Scientist: The target is bacterial 3-dehydroquinate dehydratase, with this sequence: MKFLIINGPNLNLLGKRQPEIYGRVSLDEINQQLKSLAAEYRVALEFFQSNSEGEIIDVLHRAGTDKTDIDCIILNPGALTHYSYALADAVAAISIPVIEVHLSNIYGREKFRRESVVASVATGQITGFGPASYIAAFYAALYLLGKEMRRI

The starting minibinder has this sequence: DAEMSMQWRLPNGGTVTFEAELEDDDDGEIKLVLRGDGDDDDDEEVRELRDLFVAIAELFYDDFRRQ

Everything said here about structures and binding comes from computational prediction, with nothing measured.

What does W8M, in the binder's first strand, do?

Colleague: Predicted binding is essentially unchanged, so the starting design stays. The tryptophan lies against the target's I99, T123, G124, A140 and L144. Methionine keeps G124, A140 and L144 but falls short of the others. Elsewhere, binder R9 gains a hydrogen bond to the backbone of target A122, while binder E48 loses one to target Y143. A flexible hydrophobic chain seems able to cover enough of this patch.

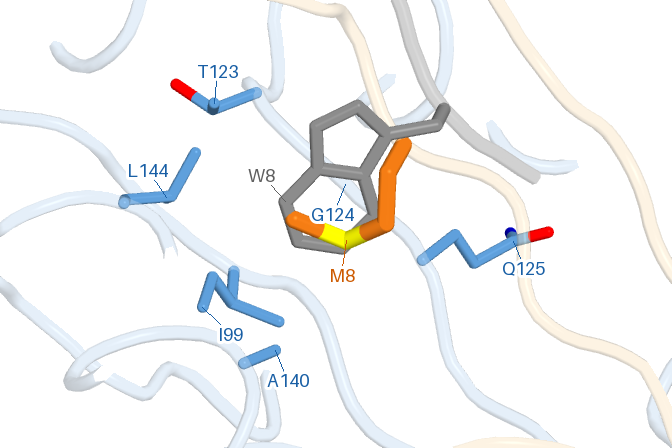
W8M is shown with the old side chain in gray, the new one in orange, and target residues I99, T123, G124, Q125, A140 and L144 in blue. Here and below, any dashes link polar atoms that lie close in one sampled model; the text goes by what most predictions agree on, which may be fewer bonds.

Scientist: What about A57E, in the binder's helix?

Colleague: It is predicted to weaken binding greatly, and alanine stays. A57 rests against the target's F129, whereas the glutamate variant cannot be placed reliably on the target, so there are no new contacts to read. Probably a larger, charged side chain fits poorly against that aromatic ring, where it would have to shed water with no opposite charge to compensate.

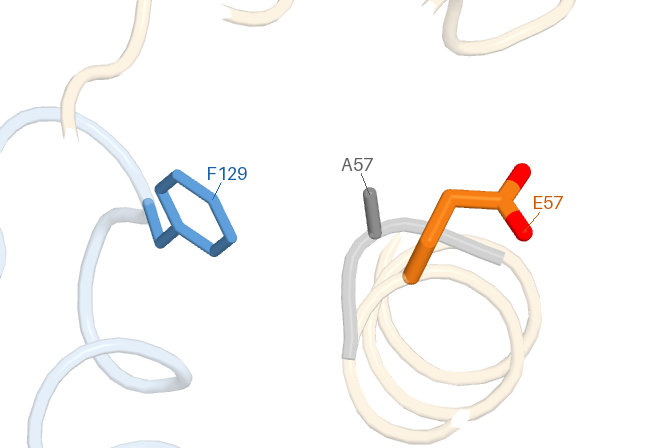
A57E is shown beside target F129.

Scientist: And the neighboring substitution, I56M?

Colleague: Predicted binding is stronger, and this becomes the best design so far. Isoleucine touches the target's F129 and A136. Methionine keeps both and extends to I135 and I152, and binder R9 gains a hydrogen bond to the backbone of target A122. The longer, unbranched chain may follow this hydrophobic surface more closely than isoleucine can.

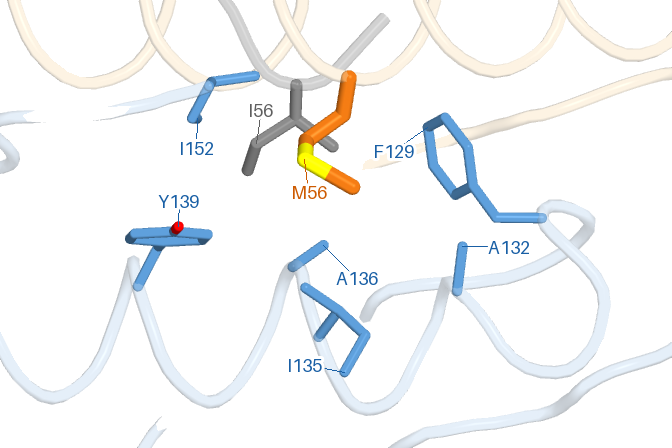
I56M is shown among target F129, A132, I135, A136, Y139 and I152.

Scientist: With M56 in place, how does Q7R in the first strand fare?

Colleague: It leaves predicted binding about the same and is not kept. Both residues pair with target Q125 through backbone hydrogen bonding, which needs no particular side chain. Arginine adds a hydrogen bond to the backbone of target A119. Binder M6 and W8 also pick up target F129 and I126, respectively, while binder M56 loses target I152, and together these shifts bring no clear gain.

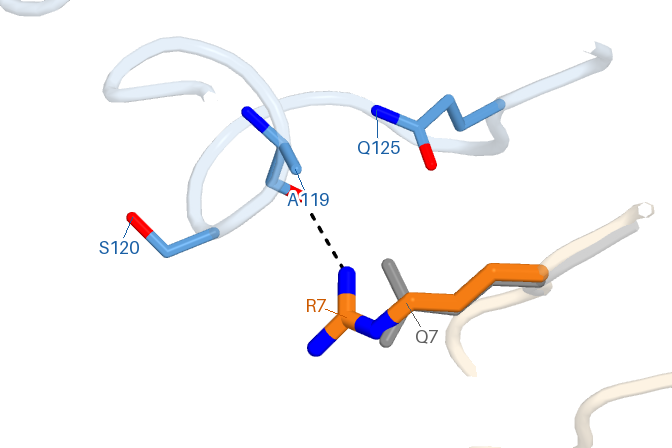
Q7R appears with target A119, S120 and Q125.

Scientist: What happens with F60L, further along the helix?

Colleague: There is no real change in predicted binding, so the substitution is set aside. Leucine meets the target's F129 as phenylalanine does. Binder W8 gains target I126, and binder R9 loses its hydrogen bond to target A122. Apparently an aliphatic side chain can maintain the contact with F129 about as well as the phenyl ring.

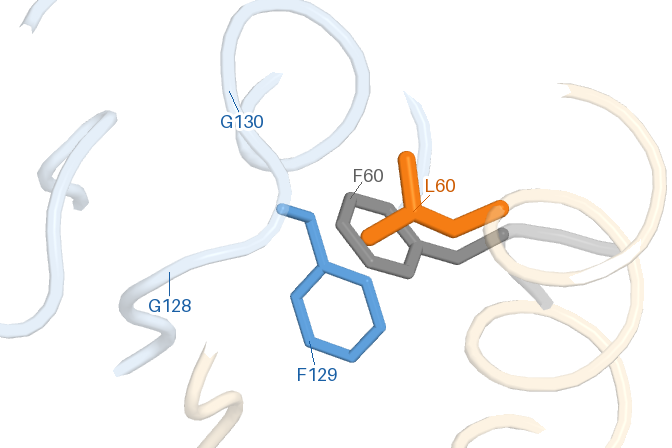
F60L is drawn next to target G128, F129 and G130.

Scientist: How does M56Y compare with the best design so far?

Colleague: The two are about level in predicted binding, and methionine stays. Tyrosine retains the target's F129, I135, A136 and I152 and adds A132 and Y139. The binder's strand both gains and loses: M6 reaches target F129, W8 trades target T123 for I126, and R9 loses its bond to target A122. There appears to be room for a ring here, but touching more residues does not automatically help.

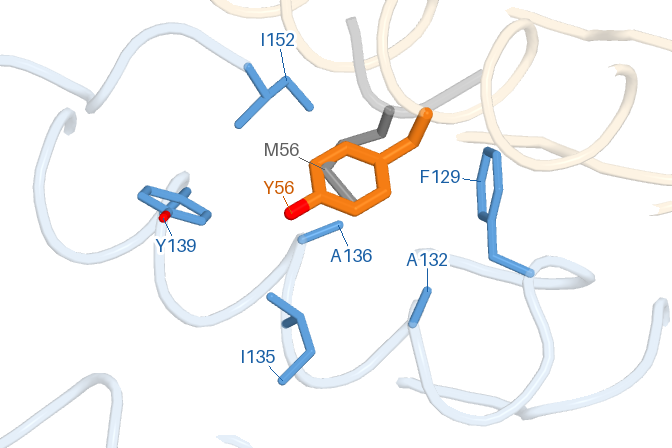
M56Y is shown with target F129, A132, I135, A136, Y139 and I152.

Scientist: What about L52V, a turn earlier in the helix?

Colleague: Predicted binding holds steady, and leucine is retained. Leucine sits against the target's Y139, A140 and M149. The shorter valine keeps M149, gives up Y139 and A140, and meets Y143, while binder W8 gains target I126. This hydrophobic stretch seems to accept either side chain, with somewhat different partners.

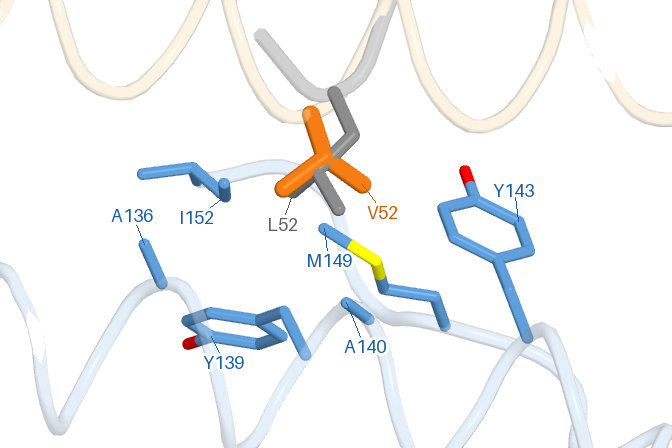
L52V appears among target A136, Y139, A140, Y143, M149 and I152.

Scientist: And T17Q, in the binder's second strand?

Colleague: Predicted binding is unchanged, so T17 remains. Neither threonine nor glutamine makes a lasting contact with the target, which is probably why exchanging these polar residues matters so little.

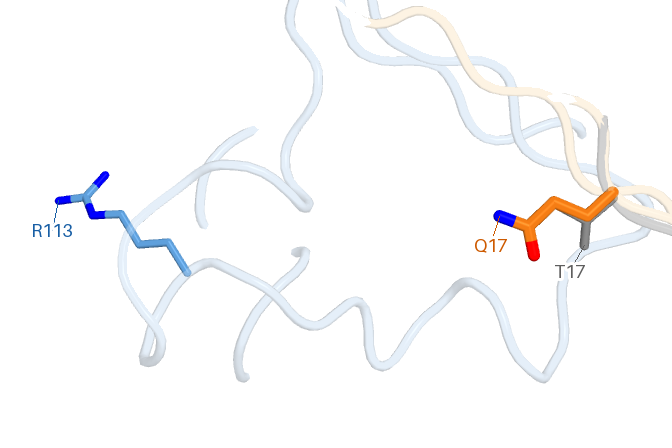
T17Q is drawn with target R113.

Scientist: What does A55P do in the helix?

Colleague: It is predicted to weaken binding and is dropped. Alanine touches the target's I152, but proline has no persistent target contact, and the binder's neighboring M56 loses I152 as well. Proline lacks the amide hydrogen needed for a helical hydrogen bond, and its ring crowds the preceding turn. It may therefore distort the part of the helix that presents both residues to the target.

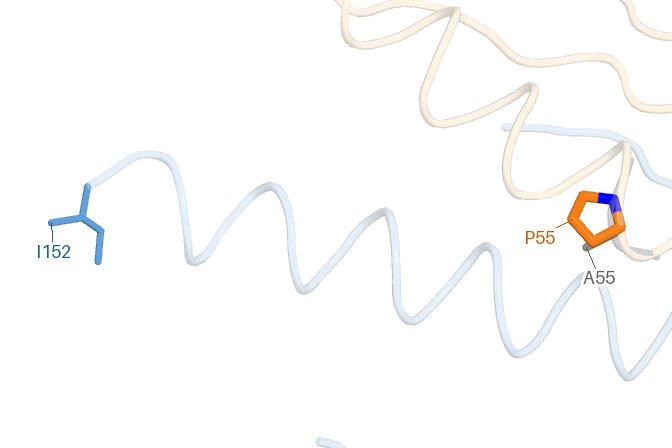
A55P is shown beside target I152.

Scientist: And D37P, in a binder loop?

Colleague: This variant shows about the same predicted binding and is not carried forward. Neither aspartate nor proline engages the target consistently, although binder M56 again loses target I152. That loss is tolerated here, which suggests that it cannot by itself explain A55P. Loops often accommodate proline more readily than the middle of a helix does.

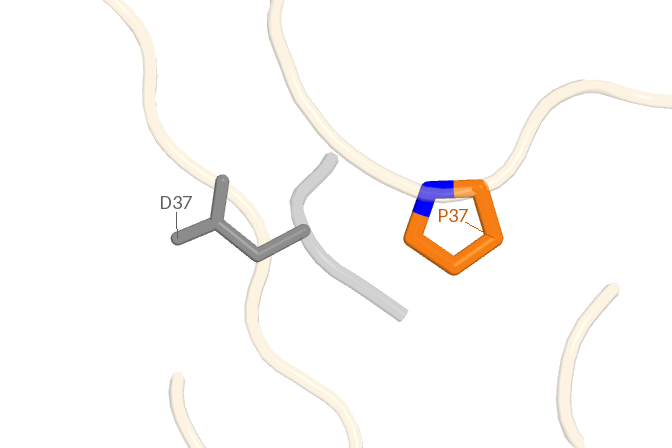
D37P is shown with the old binder laid onto the new pose and no target residue near enough to draw.

Scientist: Back in the helix, what comes of L59I?

Colleague: Predicted binding is much as before, and leucine stays. Both isomers lean on the target's I152, and the other contacts do not change. Moving the branch point seems unimportant, perhaps because this contact does not demand an exact shape.

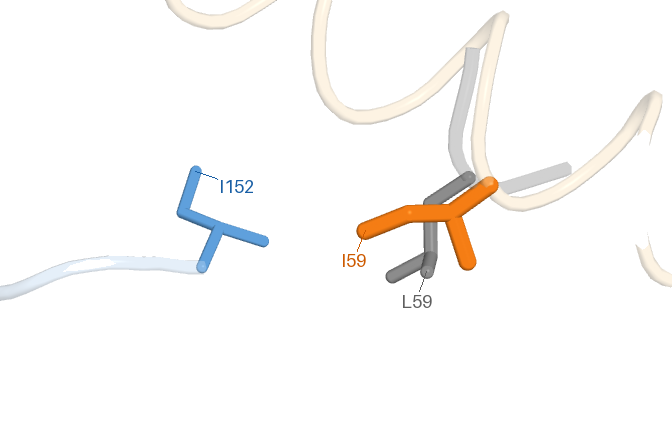
L59I appears next to target I152.

Scientist: How does F60Y fare?

Colleague: Predicted binding is improved, so Y60 joins M56 in the best design so far. Tyrosine lies against the target's F129, just as phenylalanine and leucine do, and no hydrogen bond from its hydroxyl to the target is seen. The differences are elsewhere: binder W8 gains target I126, binder M56 gains target A132, and binder R9 settles against target S120 while losing its bond to A122. Tyrosine may seat the binder a little differently, but its own contacts don't explain the gain.

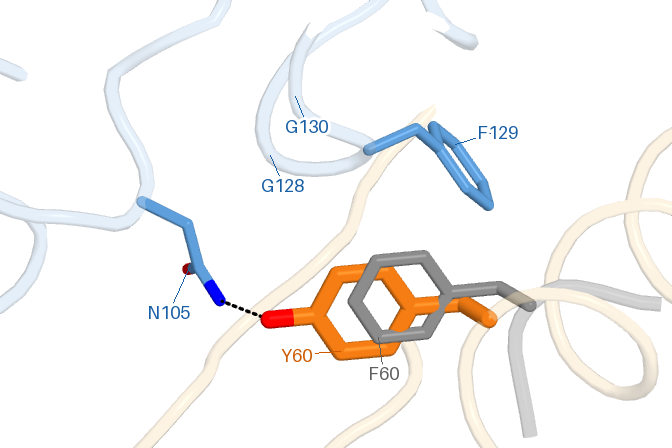
F60Y is shown with target N105, G128, F129 and G130.

Scientist: What does Q7R do now that Y60 is present?

Colleague: Again it makes no appreciable difference to predicted binding, and glutamine stays. Arginine preserves the backbone pairing with target Q125 and adds the hydrogen bond to the backbone of target A119, while binder R9 no longer rests against target S120. The added bond brings no net benefit in either setting, possibly because it only replaces bonds to water.

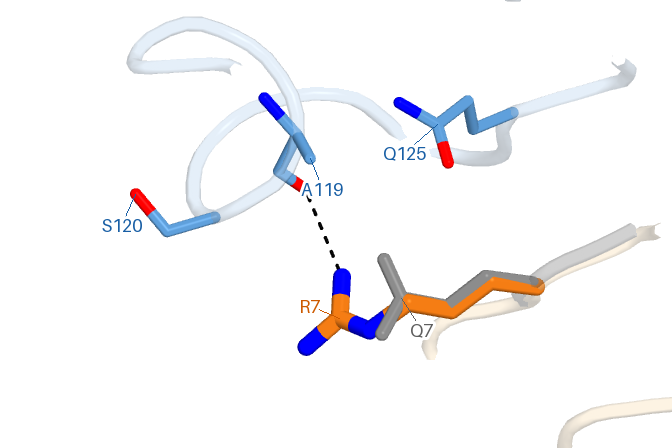
Q7R is drawn alongside target A119, S120 and Q125.

Scientist: What about R9K, on the same strand?

Colleague: Predicted binding is comparable, so arginine is kept. Lysine reproduces its contacts, lying against target S120, hydrogen bonding to that residue's backbone, and pairing backbone to backbone with target T123. Both side chains are long and end in a positively charged donor, which seems to be enough here.

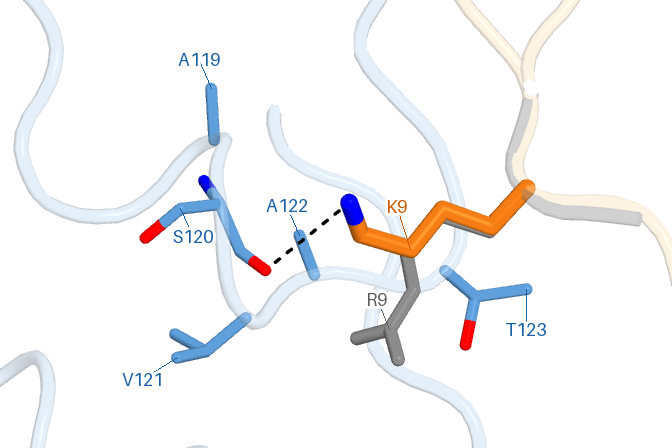
R9K is shown with target A119, S120, V121, A122 and T123.

Scientist: And L59R, in the helix?

Colleague: It is predicted neither to strengthen nor to weaken binding noticeably, and it is not adopted. Arginine only grazes target I152, where leucine makes a fuller contact, and binder R9 shifts its packing from target S120 to V121. Taken with L59I, this suggests that position 59 contributes little and may be exposed enough to tolerate a charge.

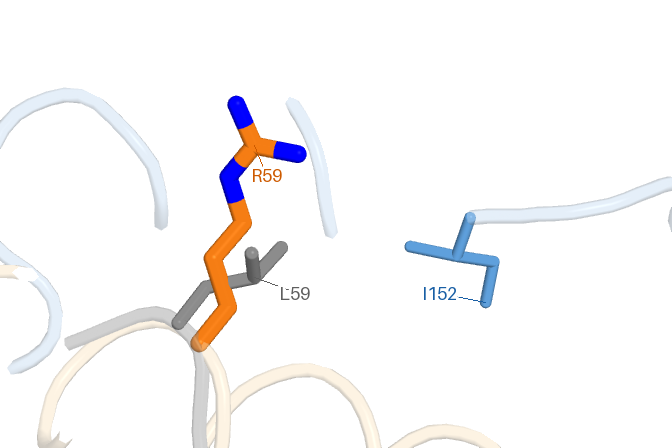
L59R is drawn beside target I152.

Scientist: What is the effect of A55I?

Colleague: Predicted binding stays level, and alanine remains. Isoleucine touches the target's I152 as alanine does, while binder L59 loses its contact with that residue. Since a bulkier side chain is accepted, proline's trouble at this position more likely comes from its backbone chemistry than from its size.

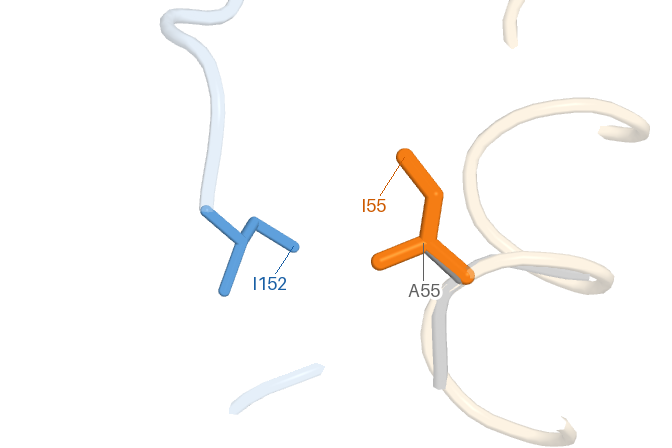
A55I appears with target I152.

Scientist: How about E44K, near the start of the helix?

Colleague: Reversing the charge leaves predicted binding about where it is, so glutamate stays. Either residue merely brushes the target's Y143, and neither forms a salt bridge with the target. The sign of the charge seems to matter little at this edge of the interface.

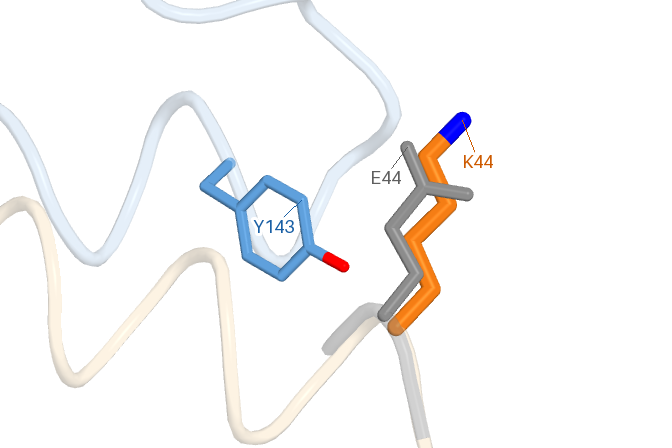
E44K is shown near target Y143.

Scientist: And I30Y, in the binder's third strand?

Colleague: Predicted binding is effectively the same, and isoleucine is retained. Neither side chain keeps up any contact with the target, so the added ring and hydroxyl presumably have nothing there to engage.

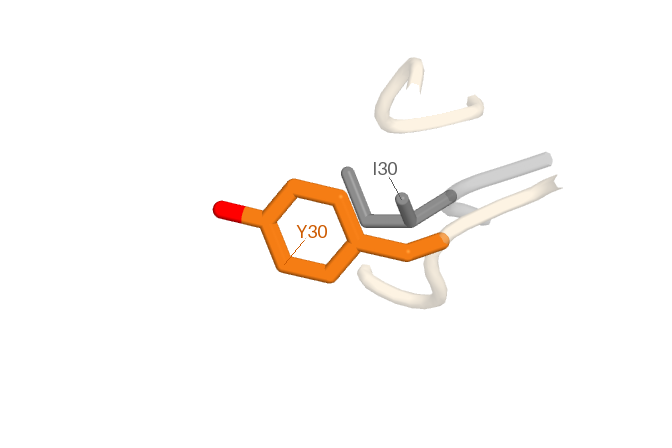
I30Y is shown with no target residue close enough to draw.

Scientist: Which design comes out best overall?

Colleague: The one carrying I56M and F60Y. Its interface is modelled with confidence, and its predicted binding is much stronger than that of the starting design. Its sequence is: DAEMSMQWRLPNGGTVTFEAELEDDDDGEIKLVLRGDGDDDDDEEVRELRDLFVAMAELYYDDFRRQ

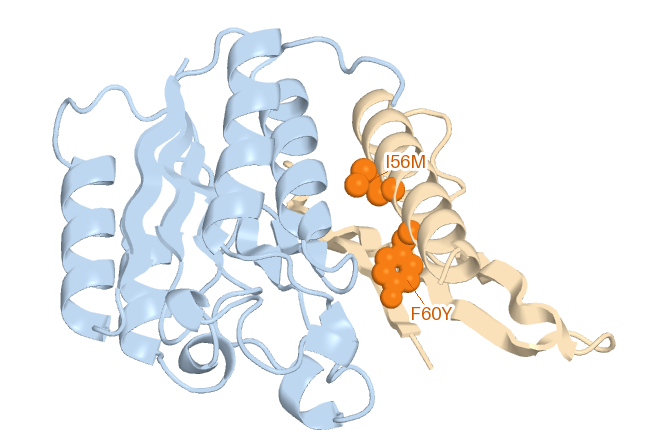
The final complex is shown with the target in pale blue, the binder in pale orange, and the side chains changed by I56M and F60Y as orange spheres.

Scientist: So what does this target want from a binder?

Colleague: The predictions favor a strand paired with the target's strand, beside a helix that covers the adjoining hydrophobic surface. Binder S5, Q7 and R9 make backbone hydrogen bonds to target T127, Q125 and T123, and either arginine or lysine at position 9 reaches target S120. The alternating binder residues M4, M6 and W8 supply hydrophobic packing, with methionine an acceptable alternative at 8.

On the helix, binder L49 and L52 meet the surface around target Y143 and M149, and valine also serves at 52. Binder F53, M56 and Y60 gather around target F129. The predictions prefer a side chain with long hydrophobic reach at 56, where methionine surpasses isoleucine and tyrosine does about as well as methionine. At 60 they prefer tyrosine, while phenylalanine and leucine are about equal to each other.

They favor keeping alanine at 57 and avoiding glutamate there, and they disfavor proline within the helix at 55. The substitutions tried at the binder's peripheral positions 44 and 59, and away from the target at 17, 30 and 37, leave predicted binding essentially unchanged.